Mutating a minibinder against an arsenate reductase family protein

The target, an arsenate reductase family protein from Amygdalobacter indicium: MTLYAYRACSTCRRAEKWLQEHQIDYNFVSVKTANLQTSDIVRWQKLSNLPLKRFFNTSGQVYRRLNLKDKLATLTEDEQRQILISDGMLLKRPILVAENFVLVGFQEAEWAAKLDKLA

The starting binder, 91 residues long: QSRAEEFIKDLEEFMEENPVSENKRKFAELMKEYYEKGASIKELYKVAGKFLKENFGFPSLKEFEEFMEELKTPDERFDFIMDNMPEEEDQ

Folding the sequences together gives this model.
Amino acid sequence: MTLYAYRACSTCRRAEKWLQEHQIDYNFVSVKTANLQTSDIVRWQKLSNLPLKRFFNTSGQVYRRLNLKDKLATLTEDEQRQILISDGMLLKRPILVAENFVLVGFQEAEWAAKLDKLA
Amino acid sequence: QSRAEEFIKDLEEFMEENPVSENKRKFAELMKEYYEKGASIKELYKVAGKFLKENFGFPSLKEFEEFMEELKTPDERFDFIMDNMPEEEDQ
């Protein structure tokens, strides 16, 4: 499993601590240095069953400076994915990517429900 | 130079565009108070680090300085500060 995260973020640190306390092995990848392709985002949308908007860090400064609140609705999903991968500060975090599921944001009950199947 | 002014403007815009907790309101009032007294951006960041430690216990002052050194841009630093204020009671 791969955890896409940002260690300066308290929610991401809570997620890492939770995985470690439950002895779940994972690879850490910083959202700032991840080399994502739009095909990765398409796959994550399918595995999470979440809309593309859920993958954006909507409270972040890059989101605000690009005026994405107003612009996203005027763009195709392919264009939105290109924007999303262009700057790691746009990516919602943490994101846990497993072979058959993807979790976006840390919610302990949701993570426990999904990851008890792997223990 | 207006880096402190830019920080205050960014904070005001954040407060207008996002749901904000009481802790974020207290933080904004504190930042404005120091700015109005002539604080530099460096002084505002130092006060921000103390606020995070005193109200949430993380990051420590040492950890705060280490993250701020790693984060090279004002936007990264702003997001770091705001990401470490929980929206609700976090107990």
């Amino acid at each position: 499993m791969t955890l896409y995260a940002y260690r300066a973020c308290s929610t991401c640190r809570r997620a890492e601590k939770w995985l470690q306390e439950h002895q779940i092995d994972y690879n850490f990848v910083s959202v700032k240095t991840a080399n994502l392709q739009t095909s990765d985002i398409v796959r994550w949308q399918k595995l999470s069953n979440l809309p593309l908007k859920r993958f954006f860090n909507t409270s972040g400064q890059v989101y605000r400076r690009l005026n994405l609140k107003d612009k996203l609705a005027t763009l195709t999903e392919d264009e939105q994915r290109q924007i999303l991968i262009s700057d790691g500060m746009l990516l919602k975090r943490p994101i846990l990517v497993a072979e058959n599921f993807v979790l976006v944001g840390f919610q302990e009950a949701e993570w426990a429900a999904k990851l008890d199947k792997l223990a | 130079q207006s880096r402190a002014e830019e920080f205050i403007k960014d904070l005001e815009e954040f407060m207008e565009e996002n749901p904000v907790s009481e802790n974020k309101r207290k933080f904004a009032e504190l930042m404005k108070e120091y700015y109005e007294k002539g604080a530099s951006i460096k002084e505002l960041y130092k006060v921000a680090g103390k606020f995070l430690k005193e109200n949430f216990g993380f990051p420590s002052l040492k950890e705060f300085e280490e993250f701020m050194e790693e984060l090279k841009t004002p936007d990264e630093r702003f997001d770091f500060i705001m990401d470490n204020m929980p929206e609700e009671e976090d107990q």

The site on the target combined loop residues, including Arg7, Ala8, Cys9, Lys32, Gly60 and Arg93, with a helix bearing Gln61, Arg64 and Arg65. The binder met it mainly with its first and fifth helices. Every structure and effect on binding here came from computation, never from experiment. Each round was built on and compared with the template, the best design up to that point.

We begin with Asp75Glu + Phe80Tyr, in the binder's fifth helix, with which predicted binding worsened sharply. Asp75 had hydrogen-bonded to target Gln61 and formed a salt bridge with Arg65, while Phe80 lay against target Ala8. The variant could not be placed reliably, and neither mutation could be singled out.

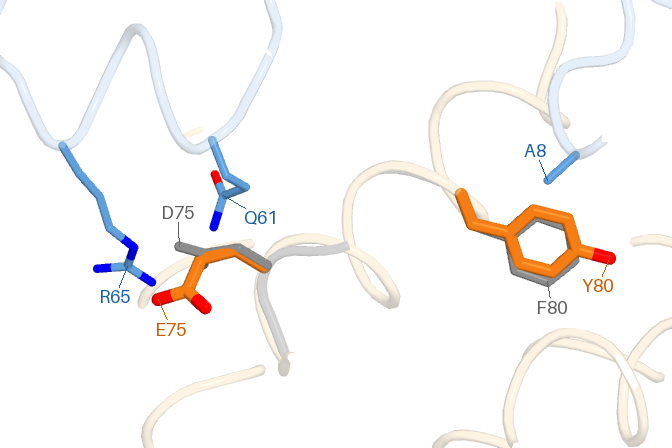
Asp75Glu + Phe80Tyr laid onto the template's pose near target Ala8, Gln61 and Arg65, with old side chains gray, new ones orange and target residues blue. Each close-up shows one of several predicted models, with close polar atoms joined by dashes; the description keeps to bonds found in a majority of the models.

A note on Asp79Glu, in the same helix: computed binding went far down. Aspartate had nestled against target Gly60 and Gln61, hydrogen-bonding to the latter's backbone. Glutamate kept that bond and reached Asn57 and Met89, but stopped packing against Gln61. Since the charge was unchanged, the extra length probably fitted poorly.

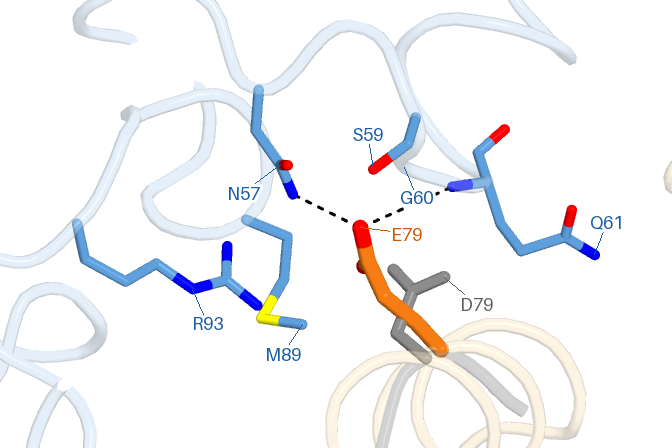
Asp79Glu with target Asn57, Gly60, Gln61 and Met89.

The calculation placed Glu63Tyr + Asp83Tyr far below the template, with no trustworthy pose. Glu63, in the fourth helix, had lacked a steady partner, but Asp83, in the fifth, had engaged target Cys9, Ser10 and Arg93. Losing its salt bridge to Arg93 was a plausible cause, though the pairing left that unproven.

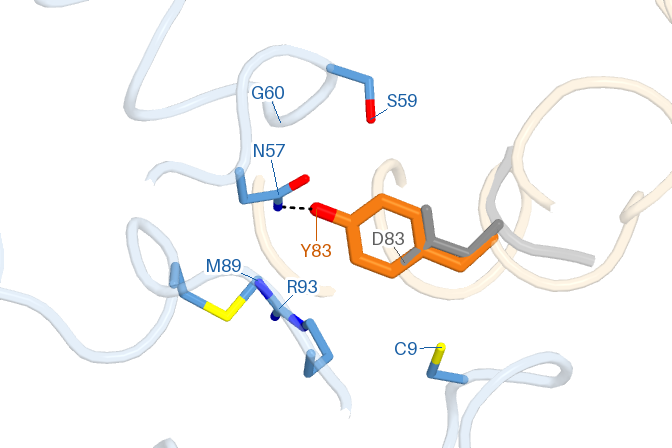
Asp83Tyr with target Cys9, Asn57 and Arg93.

Following Lys24Arg + Glu76Asp, modelled binding was enhanced, and this became the template. Binder position 24, in the second helix, made no lasting contact either way. In the fifth, the shorter acid kept the salt bridge to target Lys32. Binder Glu17 also traded packing against target Arg64 for a salt bridge with Lys69. Neither mutation could take the credit alone.

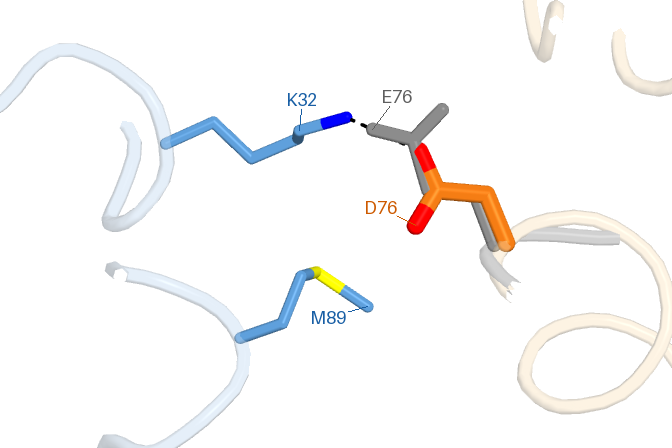
Glu76Asp with target Lys32 and Met89.

With Phe80His, predicted binding worsened greatly, and no dependable complex emerged. The phenyl ring had covered the methyl group of target Ala8, a nonpolar contact that the smaller, more polar histidine presumably served less well.

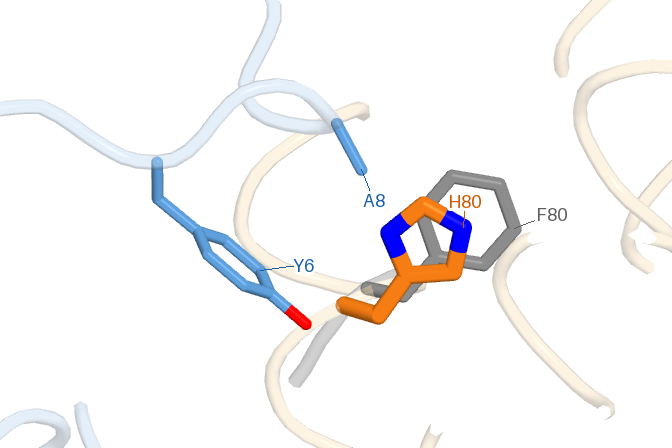
Phe80His with target Tyr6 and Ala8.

As for Asp76Arg, computed binding dropped steeply and the pose became uncertain. Both acids at this binder position had paired with target Lys32, so arginine probably turned an attraction into a repulsion.

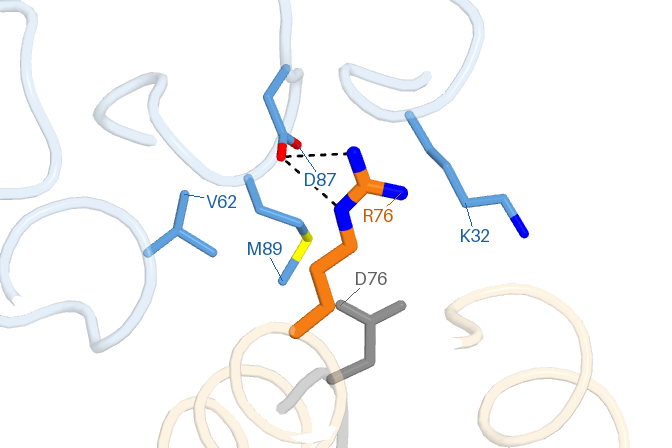
Asp76Arg with target Lys32, Val62, Asp87 and Met89.

Asp90Tyr, in the binder's tail, ranked below the template in the prediction. Neither residue held on to the target. Elsewhere, binder Phe58 gained contact with target Ser10 and binder Glu63 with Arg13, while binder Glu17 lost Lys69 and binder Asn84 lost its hydrogen bond to Arg13. These indirect shifts offered no clear explanation.

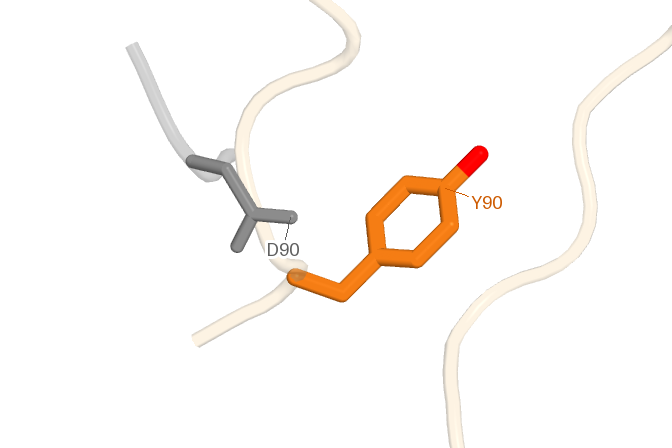
Asp90Tyr, with the old binder laid onto the new pose and no target residue close enough to draw.

After Phe58Gln, in a binder loop, modelled binding was stronger, and the mutation joined the template. Phenylalanine had only grazed target Arg13, whereas glutamine hydrogen-bonded to it. An amide is a natural partner for arginine, which may explain a gain that came despite binder Glu17 losing its salt bridge to target Lys69.

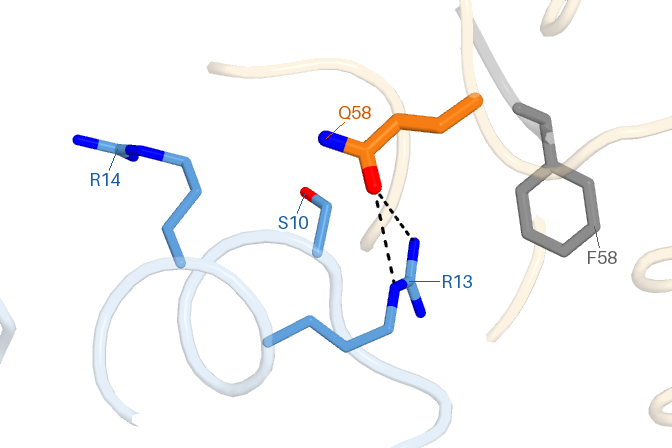
Phe58Gln with target Ser10, Arg13 and Arg14.

Predicted binding with Asp10Lys, in the binder's first helix, was much worse, and no convincing pose was found. Aspartate had hydrogen-bonded to target Gln61 and paired with both Arg64 and Arg65. Lysine would have brought a positive charge to two arginines, a likely source of repulsion.

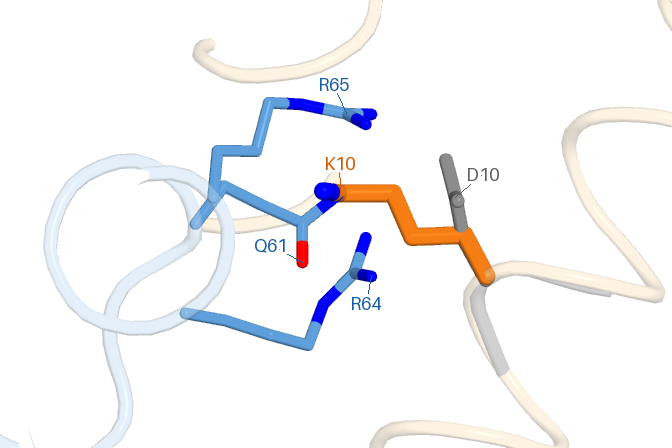
Asp10Lys laid onto the template's pose beside target Gln61, Arg64 and Arg65.

Turning to Asp75Trp, computed binding went down a long way. Tryptophan still lay against target Gln61 and Arg65, but the aspartate's hydrogen bond and salt bridge were gone. Packing by a large ring apparently could not replace them.

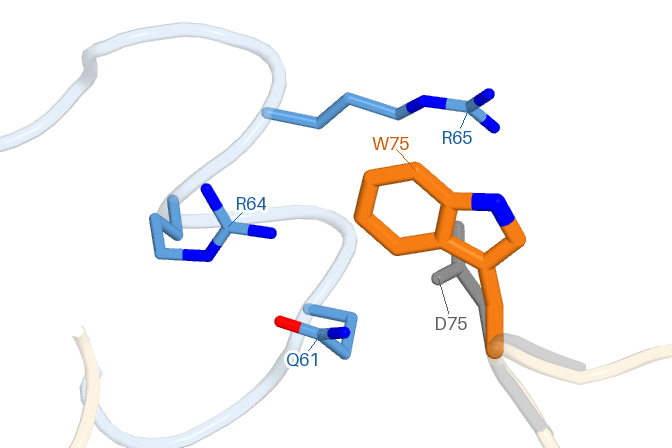
Asp75Trp with target Gln61, Arg64 and Arg65.

The model put Asp10Asn + Phe14Leu, both in the first helix, far beneath the template. Asn10 merely rested against target Gln61, without the hydrogen bond or either salt bridge. Leu14 touched target Arg64 where Phe14 had touched Ser59, and binder Glu13 and Asn18 lost packing too. A need for negative charge at position 10 fitted both this and the lysine result, though Leu14 may have contributed.

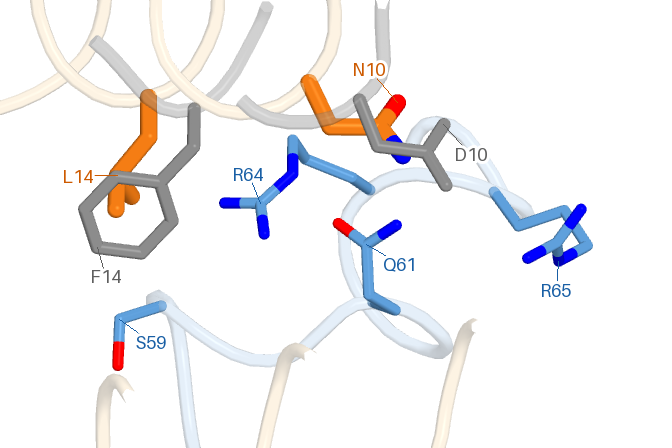
Asp10Asn + Phe14Leu with target Ser59, Gln61, Arg64 and Arg65.

Following Asp79His, expected binding was greatly reduced, with no reliable placement. In this template the aspartate fitted against target Gly60, Gln61 and Met89 while bonding to the Gln61 backbone. A ring, like the longer glutamate, probably matched that spot badly.

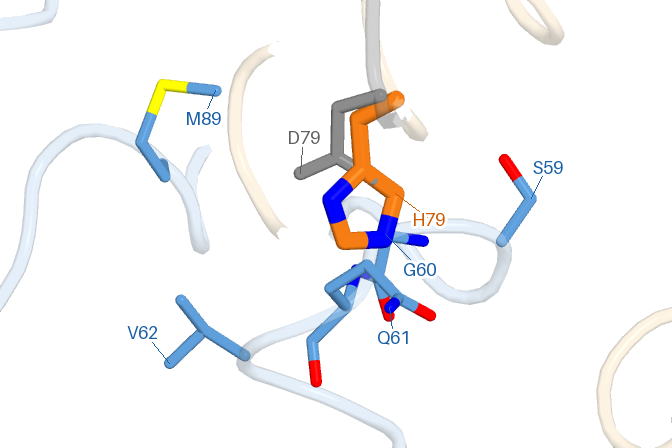
Asp79His laid onto the template's pose near target Gly60, Gln61 and Met89.

With Phe78Ser, in the fifth helix, predicted binding deteriorated severely and the pose was left in doubt. Phenylalanine had leaned on target Gln61. Little serine could hardly cover the same surface, and may also have supported the binder's own fold less well.

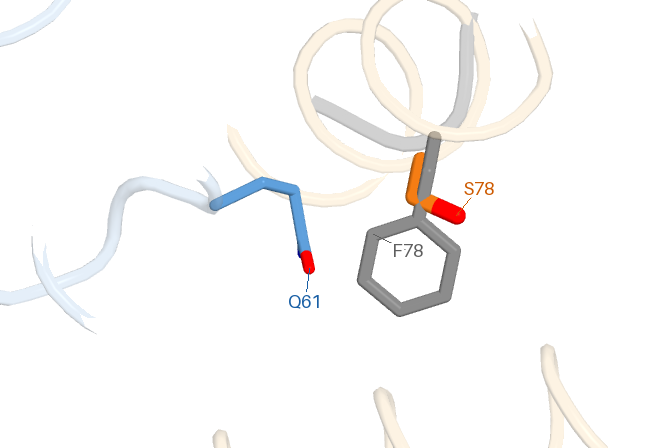
Phe78Ser with target Gln61.

For Phe67Ala + Asp79Ser, computed binding fell heavily, without a credible complex. Phe67, in the fourth helix, had rested on target Arg7 and Ala8, and Asp79 had held the Gln61 backbone. Both side chains were cut back, so either could have been responsible.

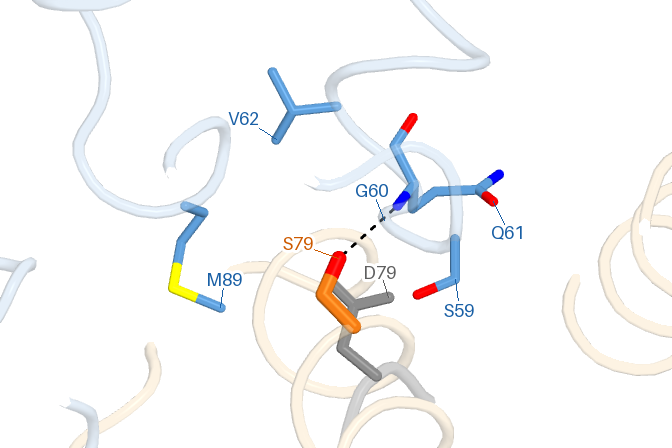
Asp79Ser with target Ser59, Gly60, Gln61 and Met89.

Phe67Gln came out far below the template in the calculation, and its position on the target was unresolved. A flat ring can lie along both target Arg7 and Ala8. Glutamine, like alanine, offers much less nonpolar surface, which was the likely difficulty.

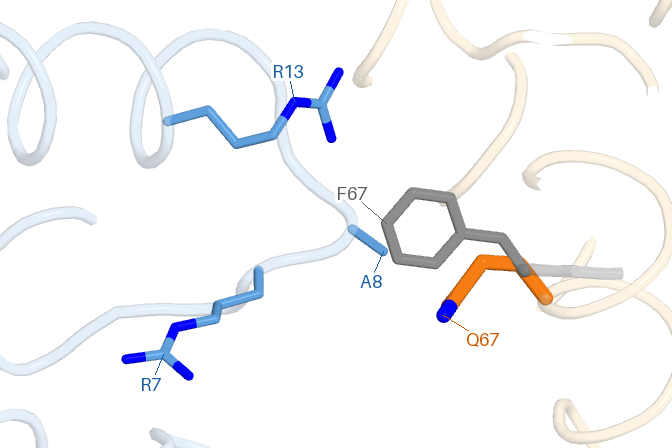
Phe67Gln with target Arg7, Ala8 and Arg13.

After Asp75Glu + Asp83Glu, modelled binding was much weaker. Both salt bridges, to target Arg65 and Arg93, survived, as did the contacts with Cys9 and Ser10. But position 75 lost its hydrogen bond to target Gln61 and binder Asp79 left Met89, while binder Leu71 gained contact with target Tyr6. Charge alone seemed insufficient, although the two lengthenings could not be judged separately.

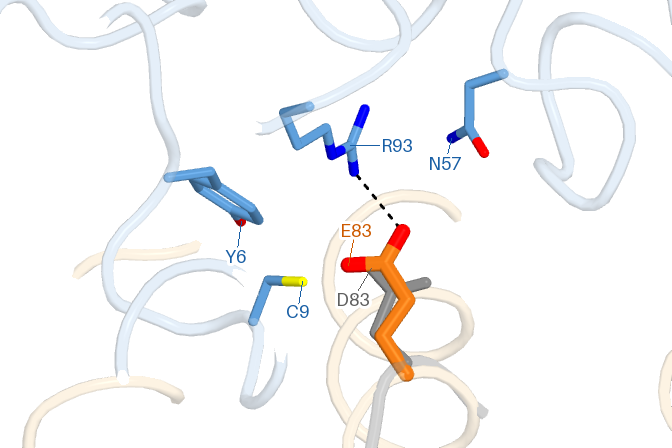
Asp83Glu with target Tyr6, Cys9, Asn57 and Arg93.

With Asp79Ser by itself, predicted binding worsened drastically, and no pose could be trusted. This mutation therefore needed no help from Phe67Ala to do damage. Serine is shorter and uncharged, and together with glutamate and histidine it suggested that the spot beside target Gly60 and Gln61 required aspartate's particular reach and chemistry.

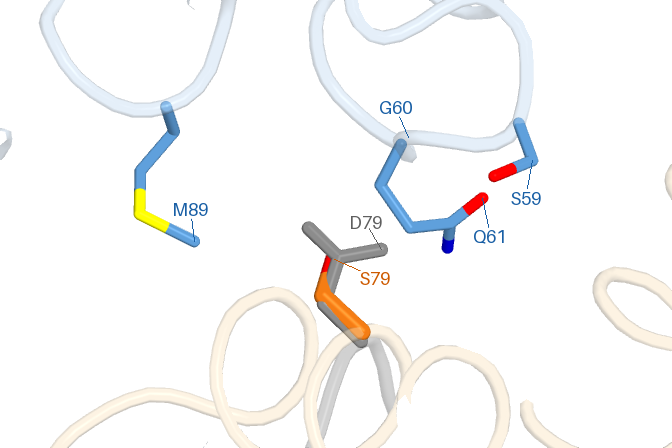
Asp79Ser with target Ser59, Gly60, Gln61 and Met89.

A note on Leu71Ile, in the binder loop before the fifth helix: computed binding went up, and the mutation was kept. Leucine had brushed target Tyr6, and isoleucine brushed both Tyr6 and Ala8. Its different branching may have suited this edge, but such faint contacts explained little.

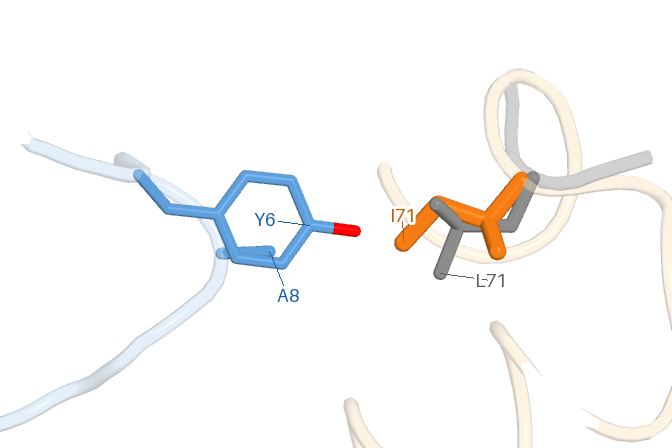
Leu71Ile with target Tyr6 and Ala8.

The best design thus carried Lys24Arg + Phe58Gln + Leu71Ile + Glu76Asp. Its interface was modelled with confidence, and its predicted binding was far better than the starting binder's.

Its sequence: QSRAEEFIKDLEEFMEENPVSENRRKFAELMKEYYEKGASIKELYKVAGKFLKENFGQPSLKEFEEFMEEIKTPDDRFDFIMDNMPEEEDQ

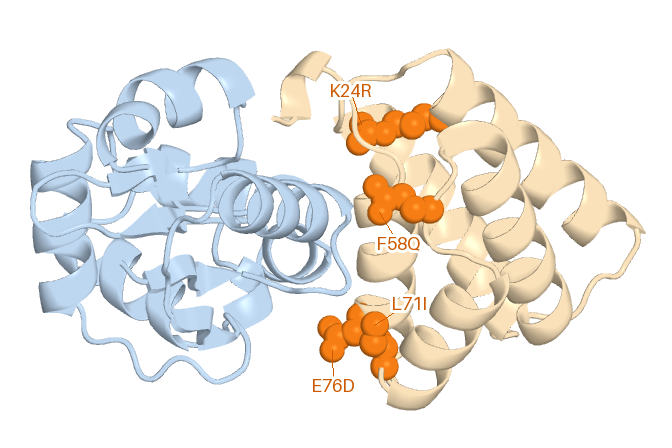
The final complex, with the target pale blue, the binder pale orange and side chains that differ from the start as orange spheres.

So what did this target want? The predictions favored short acids facing its basic residues: binder Asp10 at Arg64 and Arg65, Asp75 at Arg65, Asp76 at Lys32 and Asp83 at Arg93, though the last was never changed alone. Target Gln61 was the hub, with binder Asp10 and Asp75 hydrogen-bonding to it and Asp79 holding its backbone. Binder Glu13 at target Arg64 and binder Asn84 at Ala8, Ser10 and Arg13 added polar contacts that went untested.

The predictions also favored phenylalanines at binder positions 67, 78 and 80, covering target Arg7, Ala8 and Gln61. At the edges, they preferred glutamine at binder position 58, bonding to target Arg13, and isoleucine at 71. They argued against reversing or removing the interface's negative charges, lengthening its aspartates, replacing Asp79, or trading those rings for smaller or more polar side chains.